# Changing a nanobody against a Crp/Fnr family regulator

The surface this nanobody covers, on a bacterial Crp/Fnr family transcriptional regulator, is made of helices, a short strand and loops near the end of the chain. Every structure and binding outcome here is computed, not measured.

Target: MNISLLARDRAFAPITNFTRRSYLPLRRDALWLIKTGVVRTLTVLEDGTAVTLGLWGEGDIVGRVLSQANPYQIECLTPVEATLIPEQNWSEVTQAMLLHMQRSEEFIEILHYKQAESSLLRLFGWLAKRFGQEVEQGKRIDLRLTHQDIADIIGLTRVTVTRLLNEFKRLGVIQRQERQFVVMQDRDPYWHYEI

Starting nanobody: EVQLVESGGGLVQPGGSLRLSCAASGRTIIIKTMGWFRQAPGQEREFVALIRILSDSTDYSDSAKGRFTISRDNAKNTVYLQMNSLKPEDTGVYFCAAKPWKSKRFTYWGQGTQVTVSS

Modelled complex:
């Protein structure tokens, strides 16, 4: 039996549309399956600081029952199409649950680089892999992240993020294209080398 | 700036194996690609293998494919070349090289490490 089922290929409930920066309703009896778009999960610390718990795209599940964080919010970073997976159908998305745990660990690893430059570089690599689309010079991240959004993701101040992003632009690591970041890739032929 | 230091060269019999290491130090954030080149006496320096830092994707020369593997250790800024099934034709000085983000060329070079494969 050849079952490589991606959760996004199932039609469990009607698709619900959400606008950018709106929130998915929290349910204790269902999970959200993301069909298109990107959400972040977040909590808010006692001092009002927003903390990103994860970033989730096509085929990922999210939901209140996956977290003990309080408060817990699911915010759309793009327009989102999502469907509910009722509790009786959770056995059908076991692979998406495993992937959710794996992606959580990937995210945690990025946050534990001791140098802010390294953490930011790894974040861009991870975003490009997860949410990037190929363009001539590299991968364009199909998200419009503000400097504050990035700060909330990696636990830095907005001022520090702005400084590091300017340095990354100057070094040629990234470019800005129509409010999206392009992560540059080495596309030059390997026979081009300096001796 | 960036400094590259190779190690792991030596004398080995045909069919044997060696693992080369290249430690990168200094401002390593500027590096987008690292690679290995080799030069036999009287020959031009030739490409062996490369690895792209952000994606970990690799490329190999025809002579290296299937026998050599390039890899890296994220924690130590170190790149490795595992060389298996070595042949006398693999004899030469092996250089580690790095390509910065703004360059189309490898512009940082180590001093090289000698690999000798002799029967």
């Amino acid at each position: 039996m050849n079952i490589s089922l991606l959760a996004r290929d199932r039609a469990f409930a009607p698709i619900t549309n959400f606008t950018r920066r709106s929130y998915l309703p929290l349910r204790r009896d269902a999970l959200w399956l993301i069909k298109t778009g990107v959400v972040r999960t977040l909590t808010v610390l006692e001092d009002g600081t927003a903390v990103t718990l994860g970033l989730w795209g096509e085929g990922d599940i999210v939901g209140r029952v996956l977290s003990q964080a309080n408060p817990y919010q699911i915010e759309c970073l793009t327009p989102v199409e999502a469907t509910l997976i009722p509790e009786q159908n959770w056995s059908e998305v076991t692979q998406a649950m495993l992937l959710h745990m794996q992606r959580s660990e990937e995210f945690i690893e990025i946050l534990h680089y001791k140098q802010a430059e390294s953490s930011l570089l790894r974040l861009f690599g991870w975003l490009a892999k997860r949410f990037g689309q190929e363009v001539e010079q590299g991968k364009r991240i199909d998200l419009r992240l503000t400097h504050q959004d990035i700060a909330d993701i990696i636990g830095l101040t907005r001022v520090t993020v702005t400084r590091l992003l300017n340095e990354f632009k100057r070094l040629g690591v990234i470019q800005r294209q129509e409010r999206q970041f392009v992560v540059m890739q080495d596309r030059d032929p390997y026979w081009h080398y300096e001796i | 700036e960036v400094q590259l230091v190779e190690s792991g060269g030596g004398l080995v019999q045909p069919g044997g194996s060696l693992r080369l290491s290249c430690a990168a130090s200094g401002r390593t954030i500027i590096i987008k690609t690292m690679g290995w080149f080799r030069q036999a006496p009287g020959q031009e320096r030739e490409f062996v293998a490369l690895i792209r830092i952000l994606s970990d994707s690799t490329d190999y020369s025809d002579s290296a494919k299937g026998r050599f593997t390039i890899s890296r250790d994220n924690a130590k800024n170190t790149v490795y070349l595992q060389m298996n099934s070595l042949k006398p034709e693999d004899t030469g000085v092996y250089f580690c090289a790095a390509k910065p983000w703004k360059s189309k060329r490898f512009t940082y070079w180590g001093q090289g490490t000698q690999v000798t494969v002799s029967s």

Residues are numbered sequentially along each chain, without an antibody scheme. All changes are to the nanobody, and each variant is built on and compared with the current lead.

## 1. What happens with valine in place of Ile29 and glutamine in place of Ile53?

Prediction: The pair is expected to help, and this variant becomes the current lead. In CDR1, Val29 keeps isoleucine's contacts with the target's Glu117 and Leu121. In CDR2, Ile53 only grazes the target's Arg122, whereas Gln53 hydrogen-bonds to it through its own backbone. That bond may contribute, though neither change is tested alone.

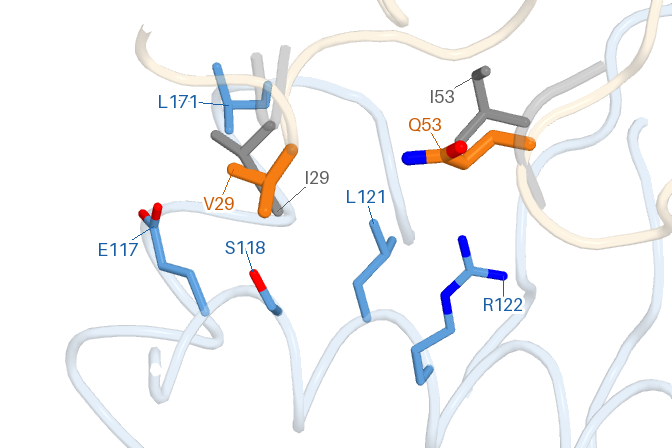
Valine replaces Ile29 and glutamine replaces Ile53 near target Glu117, Leu121 and Arg122, with old side chains gray, new ones orange and target residues blue. Only one of the repeated predictions is pictured each time, with dashes for its possible hydrogen bonds; the text follows the consensus of the predictions, so the two can differ.

## 2. How do valine in place of Ile30 and tyrosine in place of Leu54 fare?

Prediction: Binding is predicted to weaken sharply. In the current lead, Ile30 rests on the target's Leu171, and Leu54 on its Leu121 and Gly125. The variant has no reliable pose, so the cause is uncertain: valine may fall short, or tyrosine may crowd the helix.

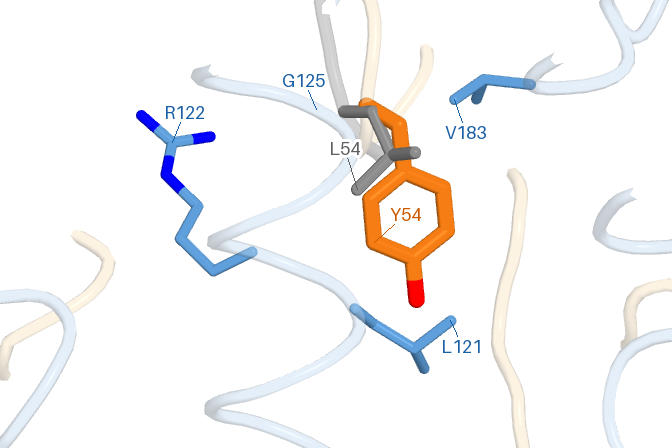
Tyrosine replaces Leu54 near target Leu121, Arg122 and Gly125.

## 3. What does methionine in place of Lys32 do?

Prediction: It is expected to hurt badly. Lys32 in CDR1 lies against the target's Asp186, while methionine finds no lasting contact. The nanobody shifts, and its Arg27 loses salt bridges to the target's Glu117 and Glu167. A positive charge beside the aspartate may help set the pose.

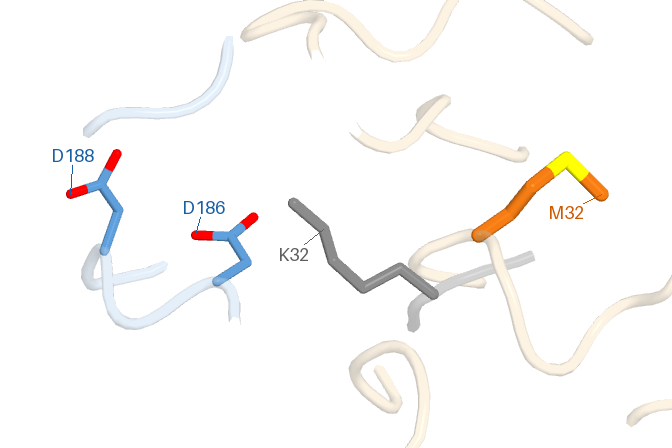
Methionine replaces Lys32 near target Asp186 and Asp188.

## 4. What about arginine in place of Lys99?

Prediction: This change is predicted to stabilize the complex and is carried forward. Arginine keeps this CDR3 position's salt bridge to the target's Asp186, and adds packing and a hydrogen bond with its Tyr193. The broad, flat guanidinium group probably serves both partners better than lysine's compact tip. The nanobody's Lys32 also gains a salt bridge to Asp186.

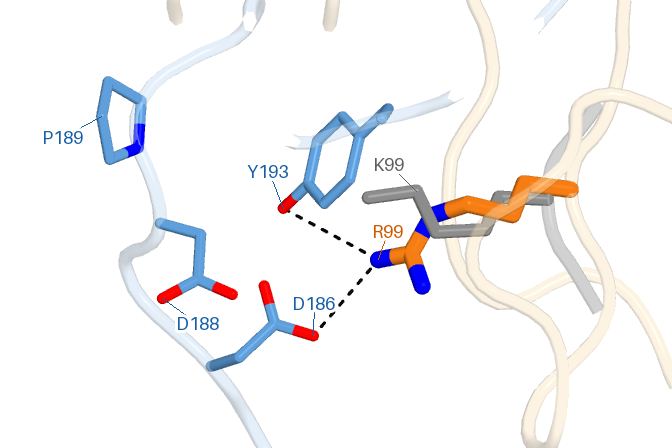
Arginine replaces Lys99 near target Asp186 and Tyr193.

## 5. What follows from leucine in place of Ile30 and proline in place of Arg52?

Prediction: Together they are predicted to strengthen binding, and both join the current lead. Leu30 keeps the contact with the target's Leu171. Pro52 in CDR2 gives up arginine's hydrogen bonds to the target's Tyr193 and Asp188 backbone, and has no steady partner. Elsewhere, the nanobody's Thr33 gains a hydrogen bond to Asp186, and Gln53 another to Arg122. Proline might hold the loop favorably, but the changed residues' own contacts do not explain the gain.

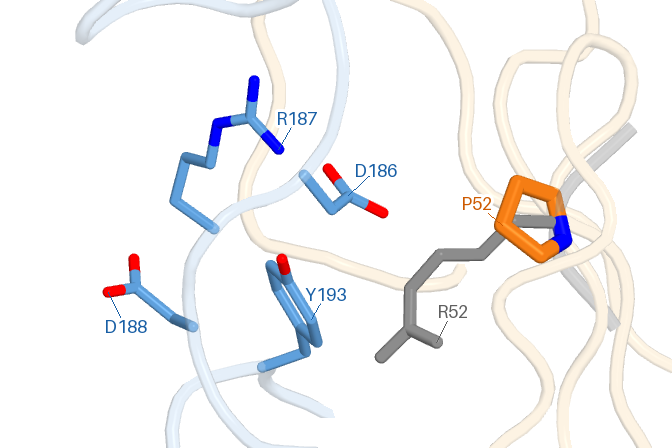
Proline replaces Arg52 near target Asp186, Asp188 and Tyr193.

## 6. How does the complex respond to isoleucine in place of Arg105 and arginine in place of Phe106?

Prediction: It is predicted to be greatly destabilized. In CDR3, Arg105 forms a salt bridge with the target's Glu194 and a hydrogen bond to its Ile195 backbone. Phe106 lies on the target's Tyr193 and pairs backbones with Glu194. Neither replacement holds a contact, and the pose moves. The pair probably releases the target's tail, though the blame cannot be divided.

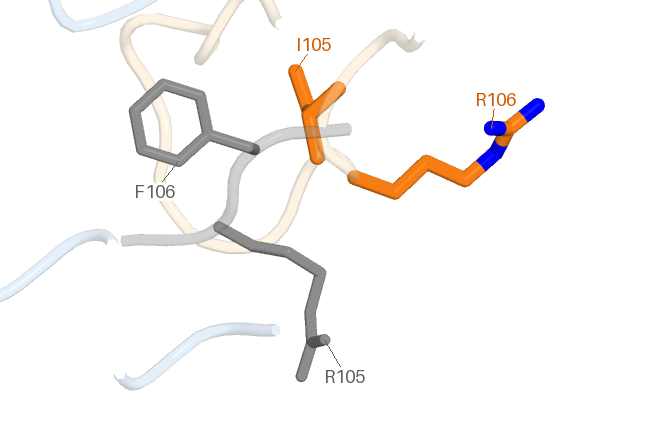
Isoleucine replaces Arg105 and arginine replaces Phe106, with the old nanobody laid onto the new pose.

## 7. What comes of methionine in place of Asp59 and tryptophan in place of Arg99?

Prediction: The combination is expected to hurt. Met59 in CDR2 touches the target's Pro189 and Tyr190 but lacks aspartate's hydrogen bond to the Tyr190 backbone. Trp99 lies against the target's Asp186 and Tyr193 without a salt bridge, and the nanobody's Lys32 and Thr33 lose their bonds to Asp186 too. Depriving that aspartate of polar partners is a plausible cause.

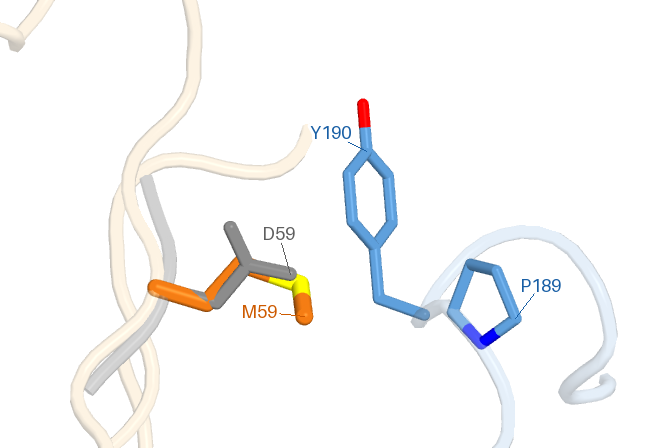
Methionine replaces Asp59 near target Pro189 and Tyr190.

## 8. Does arginine in place of Lys102 matter?

Prediction: Predicted binding is about the same, so the current lead stays. Both side chains, in CDR3, lie along the target's Leu171 and Gly172 and hydrogen-bond to its Arg170 backbone. Arginine also reaches the Lys169 backbone, with no evident benefit.

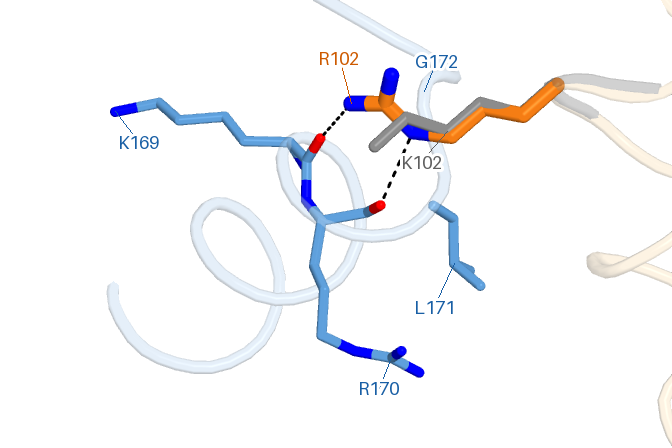
Arginine replaces Lys102 near target Lys169, Arg170, Leu171 and Gly172.

## 9. What is the effect of lysine in place of Arg99 and serine in place of Lys102?

Prediction: These changes are predicted to weaken binding. Lys99 keeps the salt bridge to the target's Asp186 but loses Tyr193, undoing a change already expected to help. Ser102 only brushes the target's Leu171 and misses Arg170 and Gly172. Its shortness may add to the loss, though the reversal at 99 could suffice.

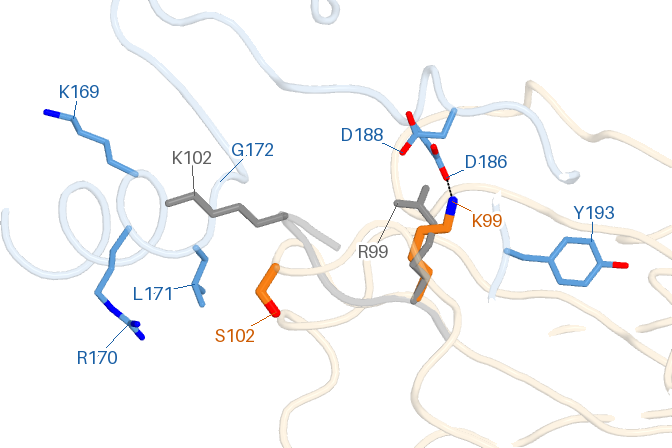
Lysine replaces Arg99 and serine replaces Lys102 near target Leu171, Asp186 and Tyr193.

## 10. How do tyrosine in place of Asp59 and valine in place of Trp101 perform?

Prediction: A large loss of stability is predicted. Trp101 in CDR3 spreads across the target's Gly172, Val173 and Met184, whereas valine touches only Leu171. Tyr59 leaves the target's Tyr190 and scarcely meets Asp186. Losing the broad indole ring from a nonpolar patch is a likely cost, but tyrosine may share responsibility.

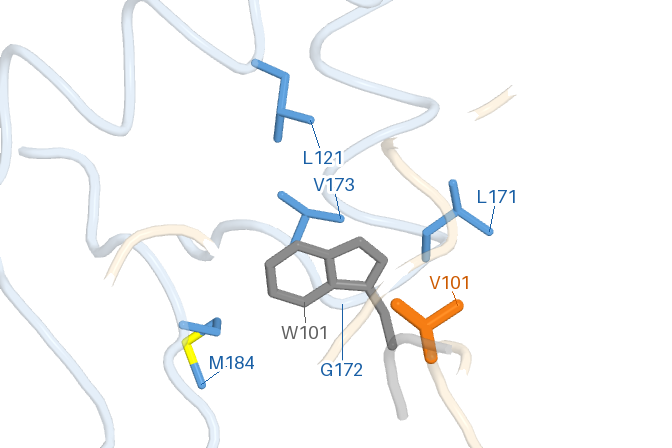
Valine replaces Trp101 near target Leu171, Gly172, Val173 and Met184.

## 11. What happens with phenylalanine in place of Leu50 and threonine in place of Asp59?

Prediction: The pair is expected neither to help nor to hurt, and is not kept. Both CDR2 positions still touch the target's Tyr190, although threonine drops the hydrogen bond to its backbone. That bond seems dispensable, so the earlier losses involving position 59 may stem from the accompanying changes or from bulkier side chains.

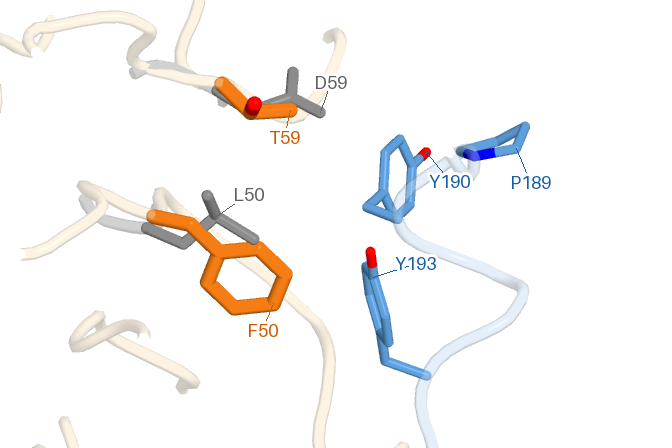
Phenylalanine replaces Leu50 and threonine replaces Asp59 near target Tyr190.

## 12. What does glycine in place of Ser55 do?

Prediction: The complex is predicted to be about as stable as before, and serine stays. Either residue at this CDR2 position only skims the target's Gln185, suggesting that the hydroxyl contributes little.

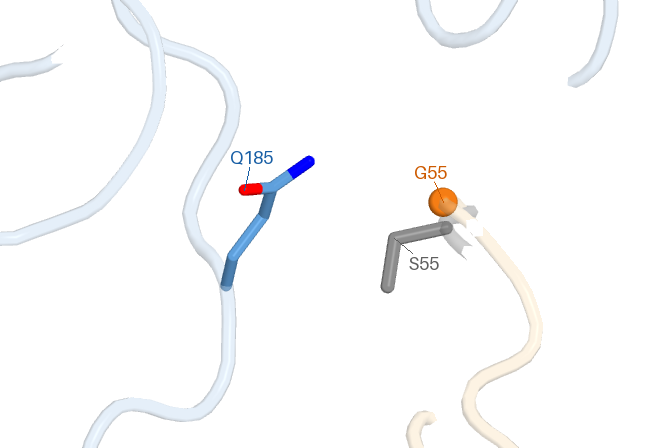
Glycine replaces Ser55 near target Gln185.

## 13. What about aspartate in place of both Leu54 and Ser55?

Prediction: Much weaker binding is predicted. No dependable pose emerges, so the new contacts are unknown. Leu54 covers the target's Leu121 and Gly125, where burying a charge would probably be costly. Still, the added charge at 55, near the target's Gln185, cannot be ruled out.

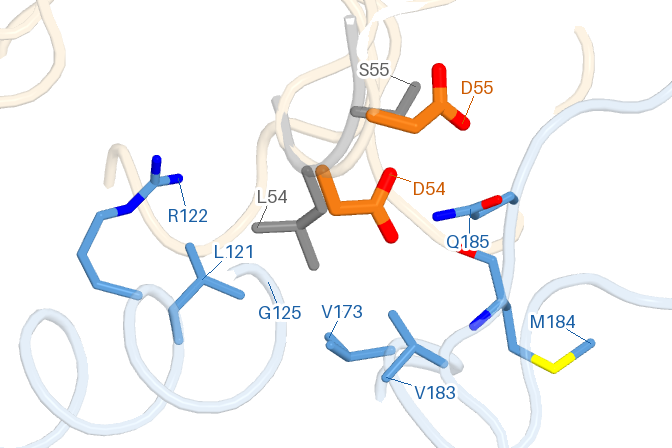
Aspartates replace Leu54 and Ser55 near target Leu121, Gly125 and Gln185, with the variant laid onto the earlier design's pose.

## 14. What follows from arginine in place of Leu50 and methionine in place of Lys102?

Prediction: Little change in binding is expected, and the current lead stands. Arg50 trades the target's Tyr190 for a salt bridge to Asp186 and hydrogen bonds to Tyr193 and the Asp188 backbone. The nanobody's Lys32 loses its own bridge to Asp186, perhaps offsetting this. Met102 drops the bond to the target's Arg170 but keeps Leu171 and Gly172, hinting that length matters more than charge there.

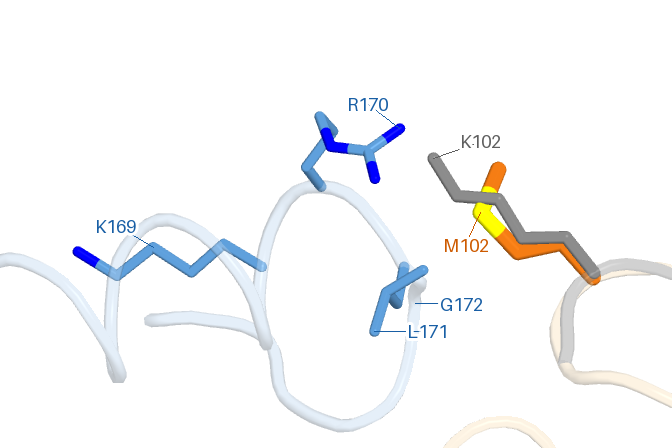
Methionine replaces Lys102 near target Arg170, Leu171 and Gly172.

## 15. How does leucine in place of Phe106 fare?

Prediction: It leaves predicted binding essentially level and is not adopted. Leucine preserves both the packing on the target's Tyr193 and the backbone pairing with its Glu194, so an aromatic ring appears unnecessary.

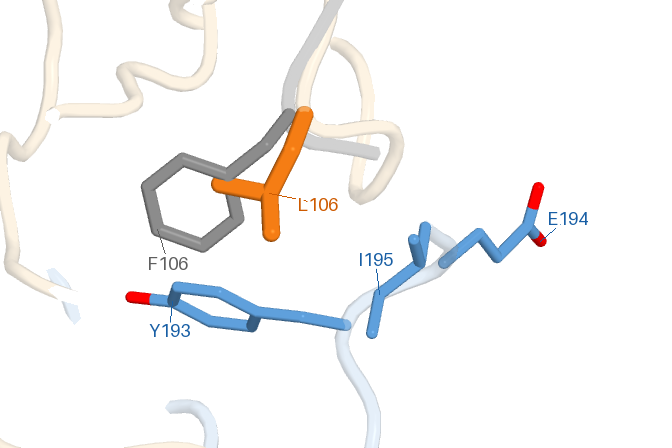
Leucine replaces Phe106 near target Tyr193, Glu194 and Ile195.

## What does this target want from a binder?

The best design is variant 5, which carries Val29, Leu30, Pro52, Gln53 and Arg99. It has a confidently modelled interface and is predicted to bind much more strongly than the starting nanobody.

Final nanobody: EVQLVESGGGLVQPGGSLRLSCAASGRTVLIKTMGWFRQAPGQEREFVALIPQLSDSTDYSDSAKGRFTISRDNAKNTVYLQMNSLKPEDTGVYFCAARPWKSKRFTYWGQGTQVTVSS

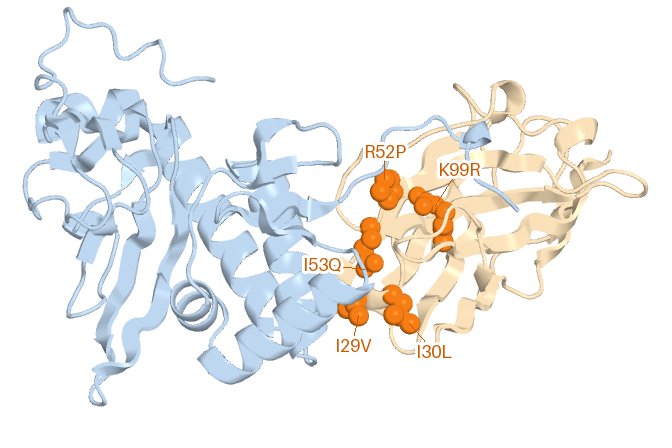
The final complex shows the target in pale blue, the nanobody in pale orange and side chains that differ from the start as orange spheres.

The predictions favor positive and polar partners around the target's Asp186: the nanobody's Lys32, Thr33 and Arg99, which also reaches Tyr193. Positions 32 and 99 have the clearest support, from single changes.

They also favor nonpolar cover, with Val29 and Leu54 on the target's Leu121, Leu30 on Leu171, and Trp101 across Gly172, Val173 and Met184. Gln53 supplies hydrogen bonds to the target's Arg122. Along the target's tail, the preferred arrangement is a positive residue at 105 facing Glu194 and a hydrophobic one at 106 against Tyr193. Position 102 accepts several long side chains, while 50, 55 and 59 allow some variation.

The predictions argue against removing the charge at 32. Based on paired changes only, they also discourage tyrosine or aspartate at 54, tryptophan at 99, shrinking 101, and replacing 105 and 106 with residues of opposite character. Extra hydrogen bonds alone do not reliably improve predicted binding.